# Side-chain changes in a nanobody against a DUF2624 domain-containing protein

The target is a DUF2624 domain-containing protein from Bacillaceae, and the sequence used may be one domain of it.

Target sequence: MKILTMNIYQQIINQKLKTLTPDDLMKYGKQYDIYVSKQQATNVLKLIRKNKNINIFNPDEKNQLLREIARVTSPEVARKLNQLFIKFTS

Starting nanobody, the initial baseline: DVQLVESGGGLVQPGGSLRLSCAASGFTNHLGFMGWFRQAPGKEREFIGTIFVIFNETWYAVSEKGRFTISRDNSKNTLYLQMNSLRPEDTAVYYCARVVVIAGGPQYTYWGQGTLVTVSS

Predicted structure:
């Protein structure tokens, strides 16, 4: 089976999803004033990988993911993530 | 409105250096990528490198490794391309791009108008 040429940006995204660790997520979160425990980061990472094909620019899909994140972290973490999303898409 | 304005192009001798700038207006935040591409006459537009904005991590085309460096000034929403050891084959129009990508889905690319770099004696 011949695999068609993959876009470089899709390759980068796939590599990030496969190689991110809970410690990485904690480090990146800290850069944006979002603080989570290692267990919370582990659970968030599981959610992200489970939902890797979600379209975060669809409000319903984004809000569903944010609700799941709030359950494994806190409403505050989910609120800060939403604020970061708004900041980075407006 | 999304606007990208490249600057810093010009004539430079082989072996020289040049720093290109890309000022982004209408973008105060970036969930995706900012990148540099170039297009030489008669050739397809070629990927040079990109920064994954939220992670502040850079990725380069293998052919350009070591000569070009991408950096970003977050306070000014400006992307830079530092080019060293320039060669005549680097002559091209250089484009800044903002790229938004959905995993396993579509890609949206916003291009600047380009800045010409000529490397010649």
């Amino acid at each position: 089976m011949k695999i068609l040429t993959m876009n470089i940006y899709q390759q980068i995204i796939n590599q990030k999803l496969k190689t991110l660790t809970p410690d990485d997520l904690m480090k990146y979160g800290k850069q944006y004033d979002i603080y989570v425990s290692k267990q919370q980061a582990t659970n968030v990472l599981k959610l992200i990988r489970k939902n890797k094909n979600i379209n975060i620019f669809n409000p319903d899909e984004k809000n569903q993911l944010l609700r799941e994140i709030a359950r494994v972290t806190s409403p505050e973490v989910a609120r800060k993530l939403n604020q970061l999303f708004i900041k980075f898409t407006s | 409105d999304v606007q990208l304005v490249e600057s810093g192009g010009g004539l430079v001798q082989p072996g020289g250096s040049l720093r290109l700038s890309c000022a982004a207006s209408g973008f105060t935040n970036h969930l995706g990528f900012m990148g540099w591409f170039r297009q030489a006459p008669g050739k397809e537009r070629e990927f040079i490198g990109t920064i994954f904005v939220i992670f502040n991590e850079t990725w380069y085309a293998v052919s350009e490794k070591g000569r070009f460096t991408i950096s970003r000034d977050n306070s000014k929403n400006t992307l830079y391309l530092q080019m060293n050891s320039l060669r005549p084959e680097d002559t091209a129009v250089y484009y800044c791009a903002r790229v938004v990508v959905i995993a396993g889905g579509p890609q949206y690319t916003y291009w600047g108008q380009g800045t010409l770099v000529t490397v010649s004696s």

The site is mostly helical. It includes the target's Tyr9, Ile12, Ile13, Lys16, Tyr28 and Tyr32, the loop residue Phe57, and the C-terminal stretch from Leu84 to Ser90. Numbering is sequential along each chain and follows no antibody scheme. All structures and outcomes below are computed predictions that have not been verified by measurement.

## Asn29 to Ser and Val99 to Leu

Changing Asn29 to Ser and Val99 to Leu enhances predicted affinity. In CDR1, Ser29 keeps the hydrogen bond to the target's Lys87 backbone and lies against Ser90. In CDR3, the longer Leu99 retains target Tyr9 and also reaches Phe57, plausibly burying more aromatic surface. Both changes enter the baseline.

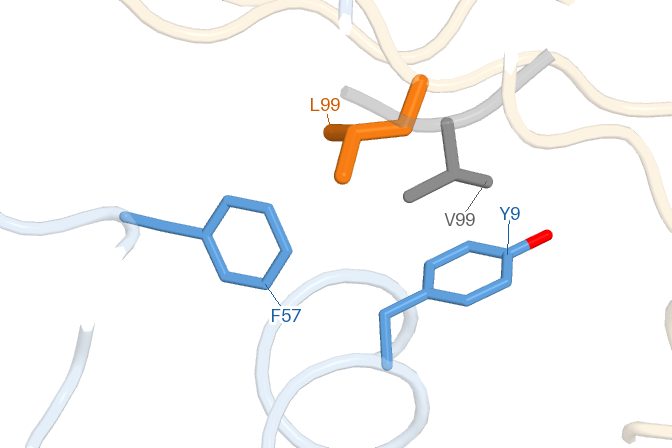
Val99 to Leu near target Tyr9 and Phe57, with the old binder laid onto the new pose, the old side chain gray, the new one orange and target residues blue. Here and below, any dashes link polar atoms that lie close in one sampled model; some don't hold up in repeat predictions, and the text doesn't count them.

## Phe55 to Tyr

The Phe55 to Tyr mutant is predicted to perform worse than the baseline. Either CDR2 ring rests against target Lys16, Leu20 and Tyr28, but neighbouring binder Ile54 loses its backbone hydrogen bond to target Tyr32. The added hydroxyl may be awkward to accommodate in this largely nonpolar contact.

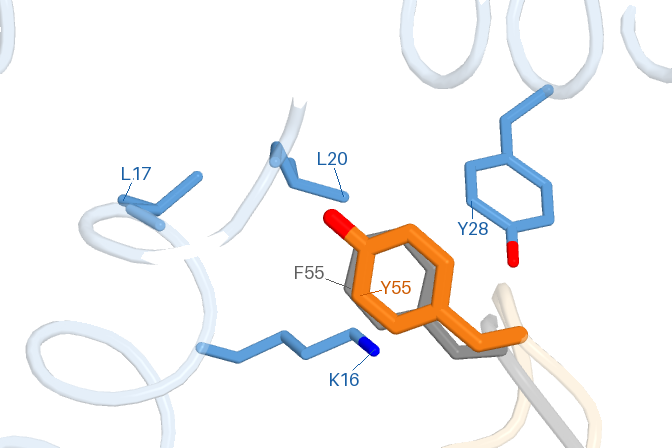
Phe55 to Tyr beside target Lys16, Leu20 and Tyr28.

## Phe52 to Thr and Phe55 to Leu

For Phe52 to Thr with Phe55 to Leu, modelled binding is lower. Phe52 covers target Ile12, Ile13 and Lys16, whereas threonine only grazes Ile12, and Leu55 falls short of target Leu20. Shrinking both side chains probably leaves this hydrophobic surface less well covered.

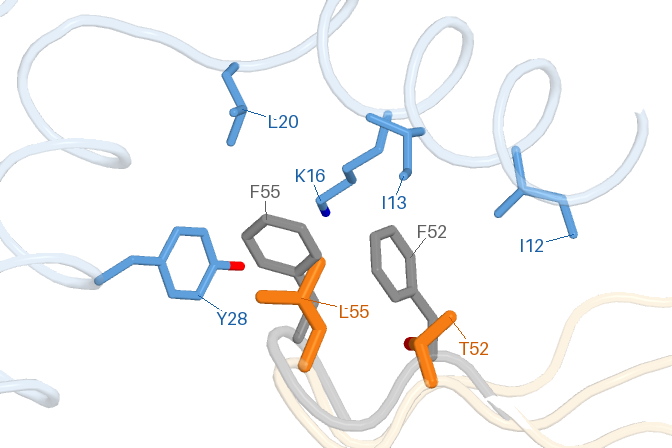
Phe52 to Thr and Phe55 to Leu with target Ile12, Ile13, Lys16, Leu20 and Tyr28.

## Gly35 to Ser

The Gly35 to Ser substitution reduces predicted affinity. Serine donates or accepts a hydrogen bond with target Tyr9, which glycine hardly contacts, and binder Tyr108 gains one too. However, binder Phe47 and Phe52 lose their packing against target Ile8 and Ile12, respectively, and the new contacts apparently do not compensate.

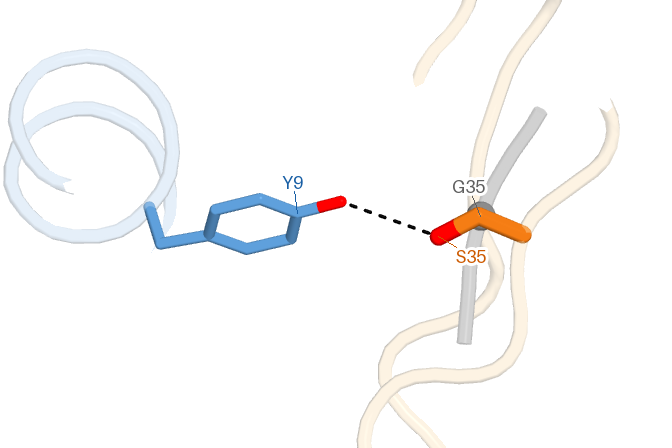
Gly35 to Ser beside target Tyr9.

## Thr28 to Ser

The Thr28 to Ser mutant performs on a par with the baseline in the model. Both CDR1 residues merely brush target Ser90, so the threonine methyl group seems to contribute little. Thr28 is kept.

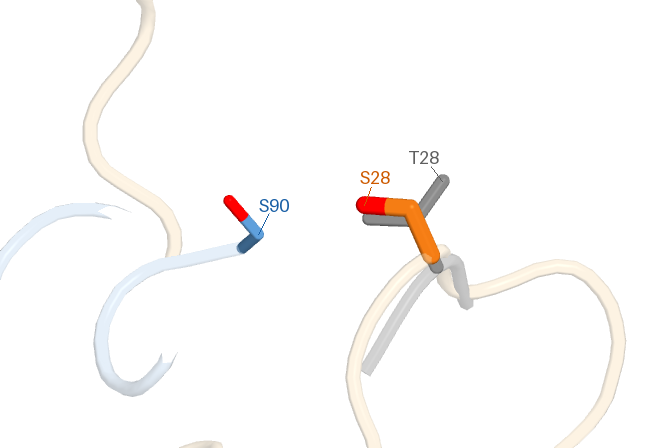
Thr28 to Ser near target Ser90.

## Phe52 to Leu and Gln107 to Val

For Phe52 to Leu with Gln107 to Val, predicted binding is higher. In this pose, Leu52 exchanges target Ile12, Ile13 and Lys16 for Phe88. In CDR3, Val107 gives up hydrogen bonds to target Lys2 and the Phe57 backbone, and packs against Met6 and Phe57. A nonpolar residue may suit that patch, although neither change can be credited alone. Both are carried forward.

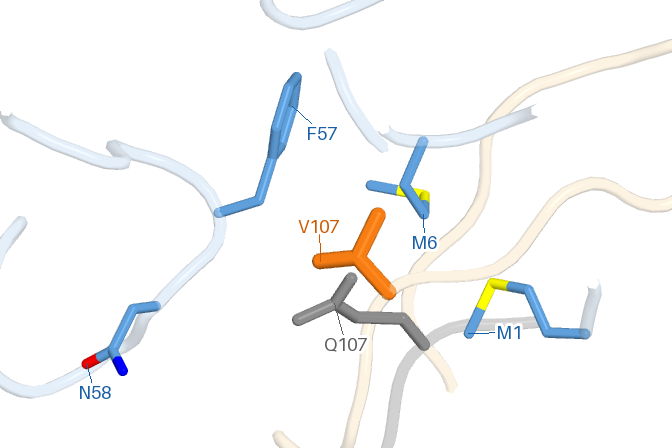
Gln107 to Val with target Met1, Met6, Phe57 and Asn58.

## Leu31 to Ile

The Leu31 to Ile substitution is neutral with respect to predicted affinity. Leucine contacts target Tyr32 and Lys87 and bonds to the latter backbone to backbone, while isoleucine lies against Lys87 and Phe88. Nearby hydrogen bonds are both lost and gained, perhaps cancelling out. The baseline is unchanged.

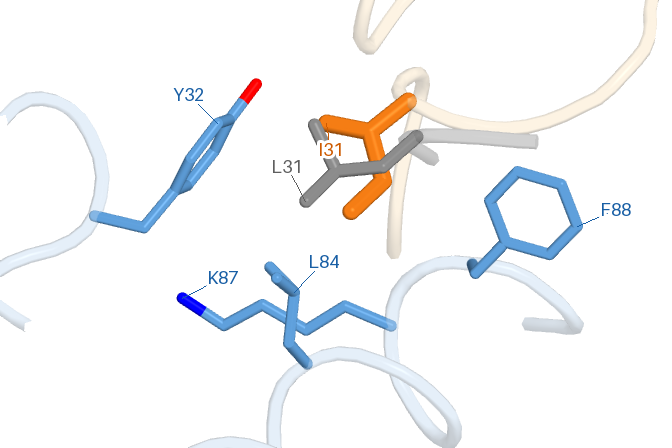
Leu31 to Ile among target Tyr32, Leu84, Lys87 and Phe88.

## Gly32 to Asp and Leu99 to Trp

The mutant combining Gly32 to Asp and Leu99 to Trp is predicted to perform far worse than the baseline. It cannot be placed reliably on the target, so its contacts are unknown. In the baseline, Gly32 forms a main-chain hydrogen bond with target Phe88, and Leu99 fits against target Met6, Tyr9 and Phe57. Added bulk could crowd either place.

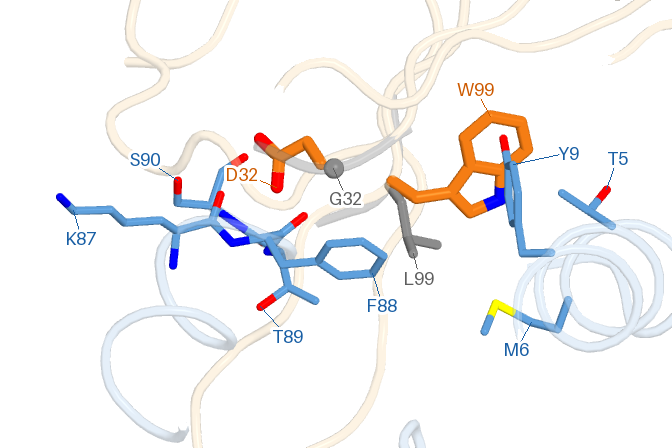
Gly32 to Asp and Leu99 to Trp laid onto the baseline pose, near target Met6, Tyr9 and Phe88.

## Arg98 to Glu

For Arg98 to Glu, computed binding is much lower. The CDR3 arginine hydrogen-bonds to the backbone of target Ser90, whereas glutamate finds no lasting contact and the pose shifts. Replacing a long, positive donor with a shorter, negative acceptor probably removes an anchor at the target's C-terminal end.

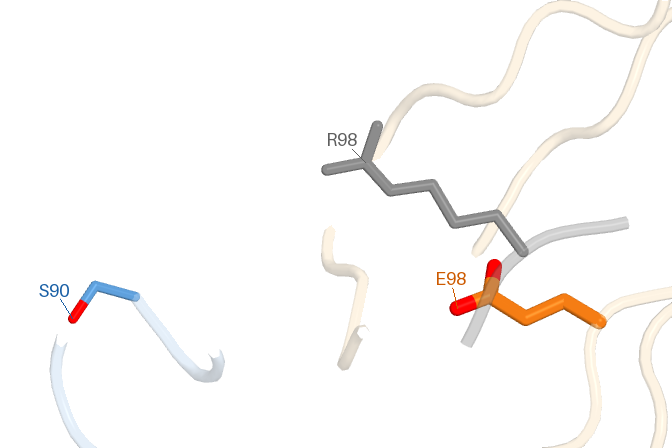
Arg98 to Glu near target Ser90.

## Leu31 to Gln

The Leu31 to Gln substitution enhances predicted affinity. Glutamine leaves target Tyr32 but hydrogen-bonds to Lys87 while packing against Lys87 and Phe88. Binder Ser29 regains its bond to the target's Lys87 backbone, although binder His30 and Gly32 lose hydrogen bonds. The benefit may come from an uncharged polar tip on a chain long enough to pack. Gln31 joins the baseline.

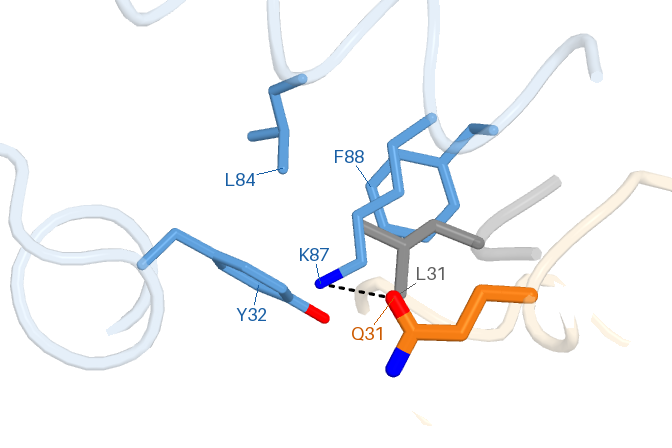
Leu31 to Gln among target Tyr32, Leu84, Lys87 and Phe88.

## Leu52 to Phe and Phe55 to Asp

With Leu52 to Phe and Phe55 to Asp, the mutant is expected to perform far worse than the baseline. Phe52 again covers target Ile12, Ile13 and Lys16. Asp55 forms a salt bridge with target Lys16 but forfeits the ring's packing against Lys16, Leu20 and Tyr28. An ion pair appears a poor exchange for that burial, though the reversion may also contribute.

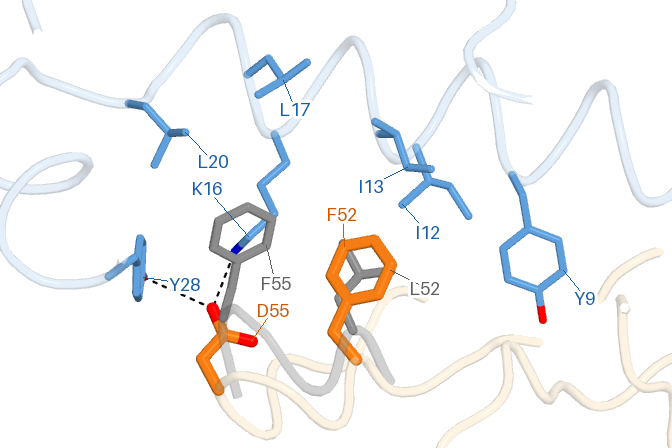
Leu52 to Phe and Phe55 to Asp with target Tyr9, Ile12, Lys16, Leu20 and Tyr28.

## Ser29 to Asn

For Ser29 to Asn, predicted binding is steady, and Ser29 stays. Both residues hydrogen-bond to the backbone of target Lys87. This reversion suggests that Leu99 supplies the gain in the first mutant, although the surrounding sequence now differs.

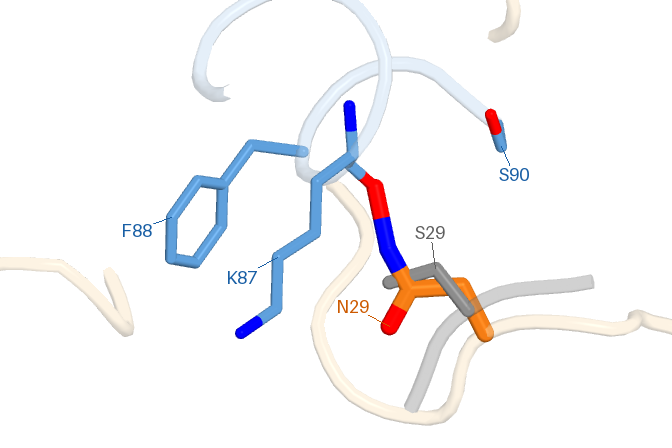
Ser29 to Asn near target Lys87, Phe88 and Ser90.

## Gln31 to Leu and Ile54 to Leu

Changing Gln31 to Leu and Ile54 to Leu reduces modelled affinity. Leu31 contacts target Tyr32, Leu84 and Lys87, but can hydrogen-bond only through its backbone. Leu54 gains a backbone bond to target Tyr32 and loses contact with Phe88. Undoing the favorable glutamine could explain the decline, leaving the effect of Leu54 uncertain.

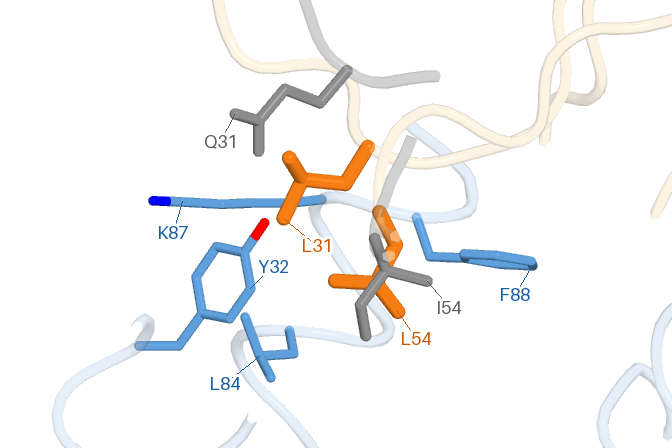
Gln31 to Leu and Ile54 to Leu with target Tyr32, Leu84, Lys87 and Phe88.

## Gln31 to Ile and Ile54 to Leu

The mutant carrying Gln31 to Ile and Ile54 to Leu performs worse than the baseline in the model. Leu54 preserves contact with target Tyr32 and Phe88. Ile31 spreads over target Tyr32, Leu84, Lys87 and Phe88 but lacks the hydrogen bond to Lys87, again suggesting that wider nonpolar contact does not replace the amide.

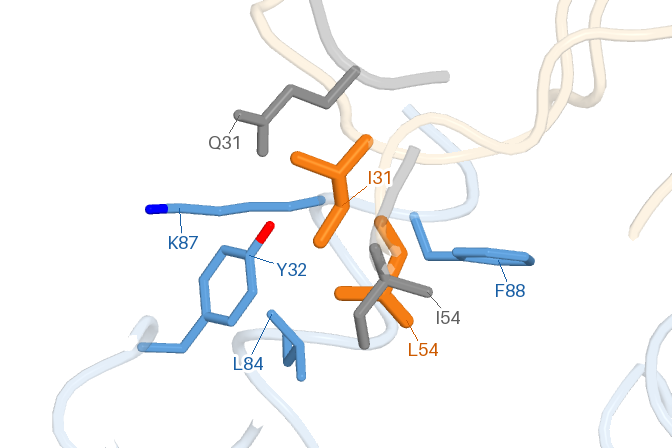
Gln31 to Ile and Ile54 to Leu with target Tyr32, Leu84, Lys87 and Phe88.

## Gly32 to Lys

For Gly32 to Lys, predicted binding is much lower. Glycine only skims target Phe88 and Ser90. Lysine adds a hydrogen bond to the Ser90 backbone, but binder Ser29 loses its hold on target Lys87 and Ser90. Glycine's small size or backbone freedom may be what lets CDR1 settle here.

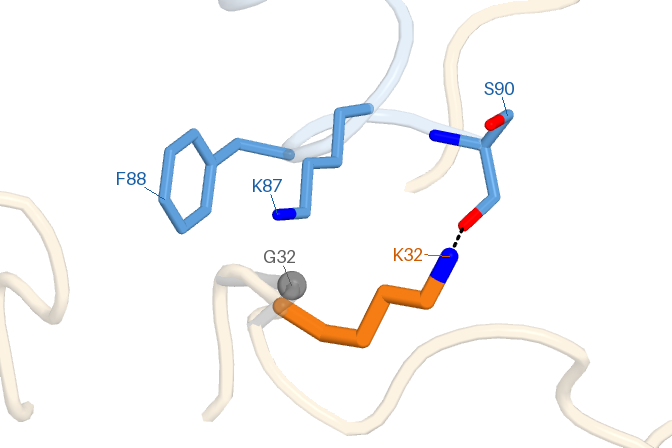
Gly32 to Lys near target Lys87, Phe88 and Ser90.

## Gln31 to Arg and Phe33 to Tyr

Changing Gln31 to Arg and Phe33 to Tyr reduces predicted affinity. Arg31 replaces the hydrogen bond to target Lys87 with a nearby like charge. Tyr33 keeps target Tyr9, Phe88 and Thr89 but loses Ile13 and Phe57. Repulsion, poorer packing or both could be responsible.

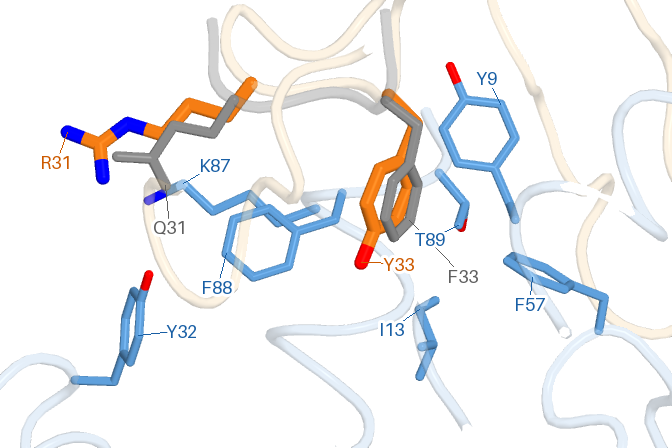
Gln31 to Arg and Phe33 to Tyr with target Tyr9, Ile13, Phe57, Lys87 and Phe88.

## Gly32 to Val and Arg98 to Tyr

With Gly32 to Val and Arg98 to Tyr, the mutant is predicted to perform far worse than the baseline. Val32 makes only marginal contact with target Phe88, and Tyr98 offers no stable replacement for the bond to target Ser90. Binder Ser29 and Gln31 also lose contacts. Both positions fare badly when changed singly, so each may contribute.

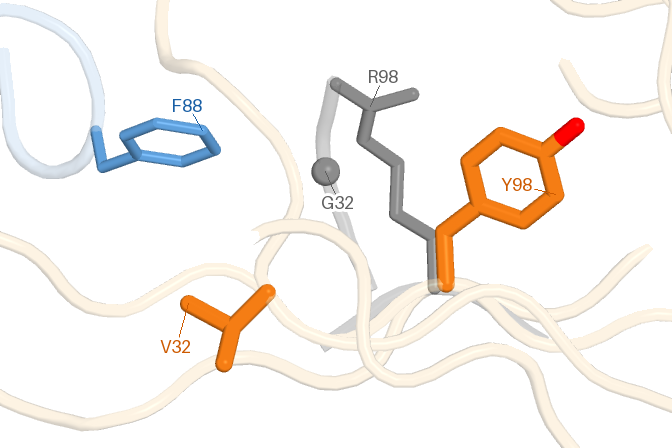
Gly32 to Val and Arg98 to Tyr near target Phe88, with the old binder laid onto the new pose.

## Thr50 to Ile

For Thr50 to Ile, computed binding is much lower. The CDR2 threonine both packs against and hydrogen-bonds to target Tyr9. Isoleucine, which has no hydroxyl, contacts target Ile12 instead, and the pose shifts at the expense of CDR1 contacts with target Lys87 and Ser90. Thr50 therefore seems to help position the whole nanobody.

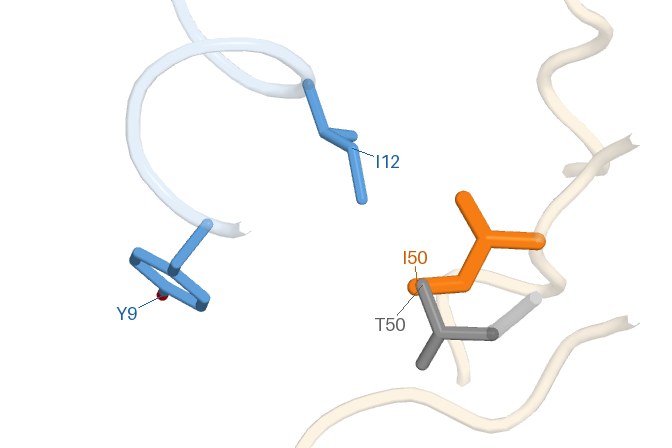
Thr50 to Ile beside target Tyr9 and Ile12.

## Ile54 to Tyr and Phe55 to Ile

Changing Ile54 to Tyr and Phe55 to Ile greatly reduces predicted affinity. Tyr54 keeps target Phe88 but loses Tyr32, while Ile55 abandons target Lys16, Leu20 and Tyr28 for Phe88. Reversing the order of aliphatic and aromatic residues apparently spoils the fit of CDR2.

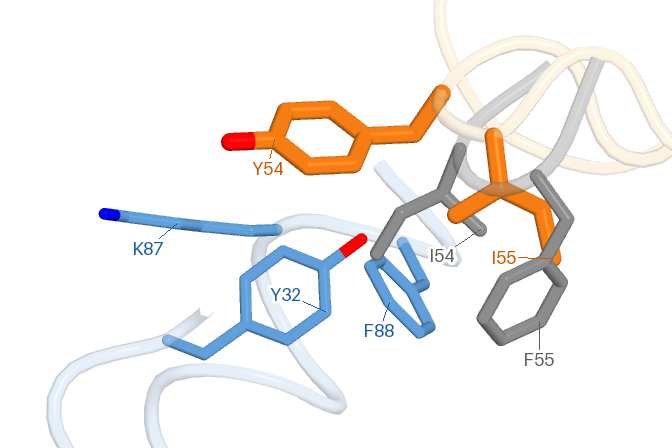
Ile54 to Tyr and Phe55 to Ile near target Tyr32, Lys87 and Phe88, with the old binder laid onto the new pose.

## The resulting design and what the target favors

The best design combines Asn29 to Ser, Leu31 to Gln, Phe52 to Leu, Val99 to Leu and Gln107 to Val. It is predicted to bind far better than the starting nanobody, and its interface is modelled with confidence.

Final sequence: DVQLVESGGGLVQPGGSLRLSCAASGFTSHQGFMGWFRQAPGKEREFIGTILVIFNETWYAVSEKGRFTISRDNSKNTLYLQMNSLRPEDTAVYYCARLVVIAGGPVYTYWGQGTLVTVSS

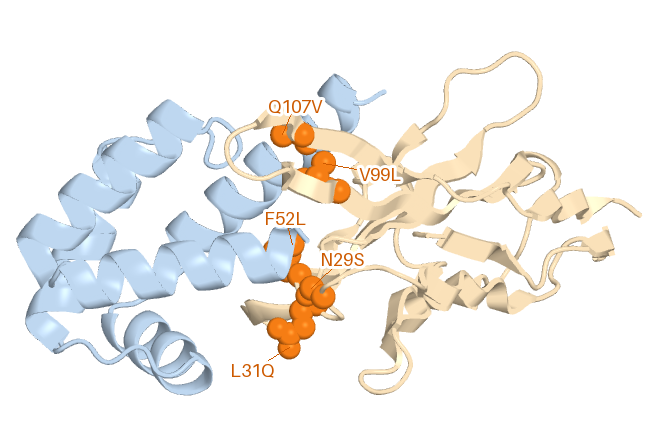
The final complex, with the target pale blue, the binder pale orange and side chains that differ from the start as orange spheres.

The predictions favor a hydrophobic centre around target Tyr9, supplied by binder Phe33, Leu52 and Leu99, with binder Val107 against target Met6. The evidence for these residues comes from paired changes. Beside this centre, phenylalanine is preferred at binder position 55, facing target Lys16, Leu20 and Tyr28, while binder Ile54 spans target Tyr32 and Phe88.

The favored polar contacts are specific: the small hydroxyl-bearing Thr50 to target Tyr9, the neutral amide of Gln31 to target Lys87, and Arg98 to the target's Ser90 backbone. Binder position 32 is best left as glycine, whereas position 28 accepts threonine or serine and position 29 serine or asparagine.

The predictions argue against enlarging the binder's Gly32 or Gly35, removing the hydrogen-bonding groups of Thr50 or Arg98, and adding a hydroxyl to Phe55. Less directly, they disfavor losing that ring or placing positive charge beside target Lys87. A new hydrogen bond or salt bridge is not by itself expected to improve binding when established packing is lost with it.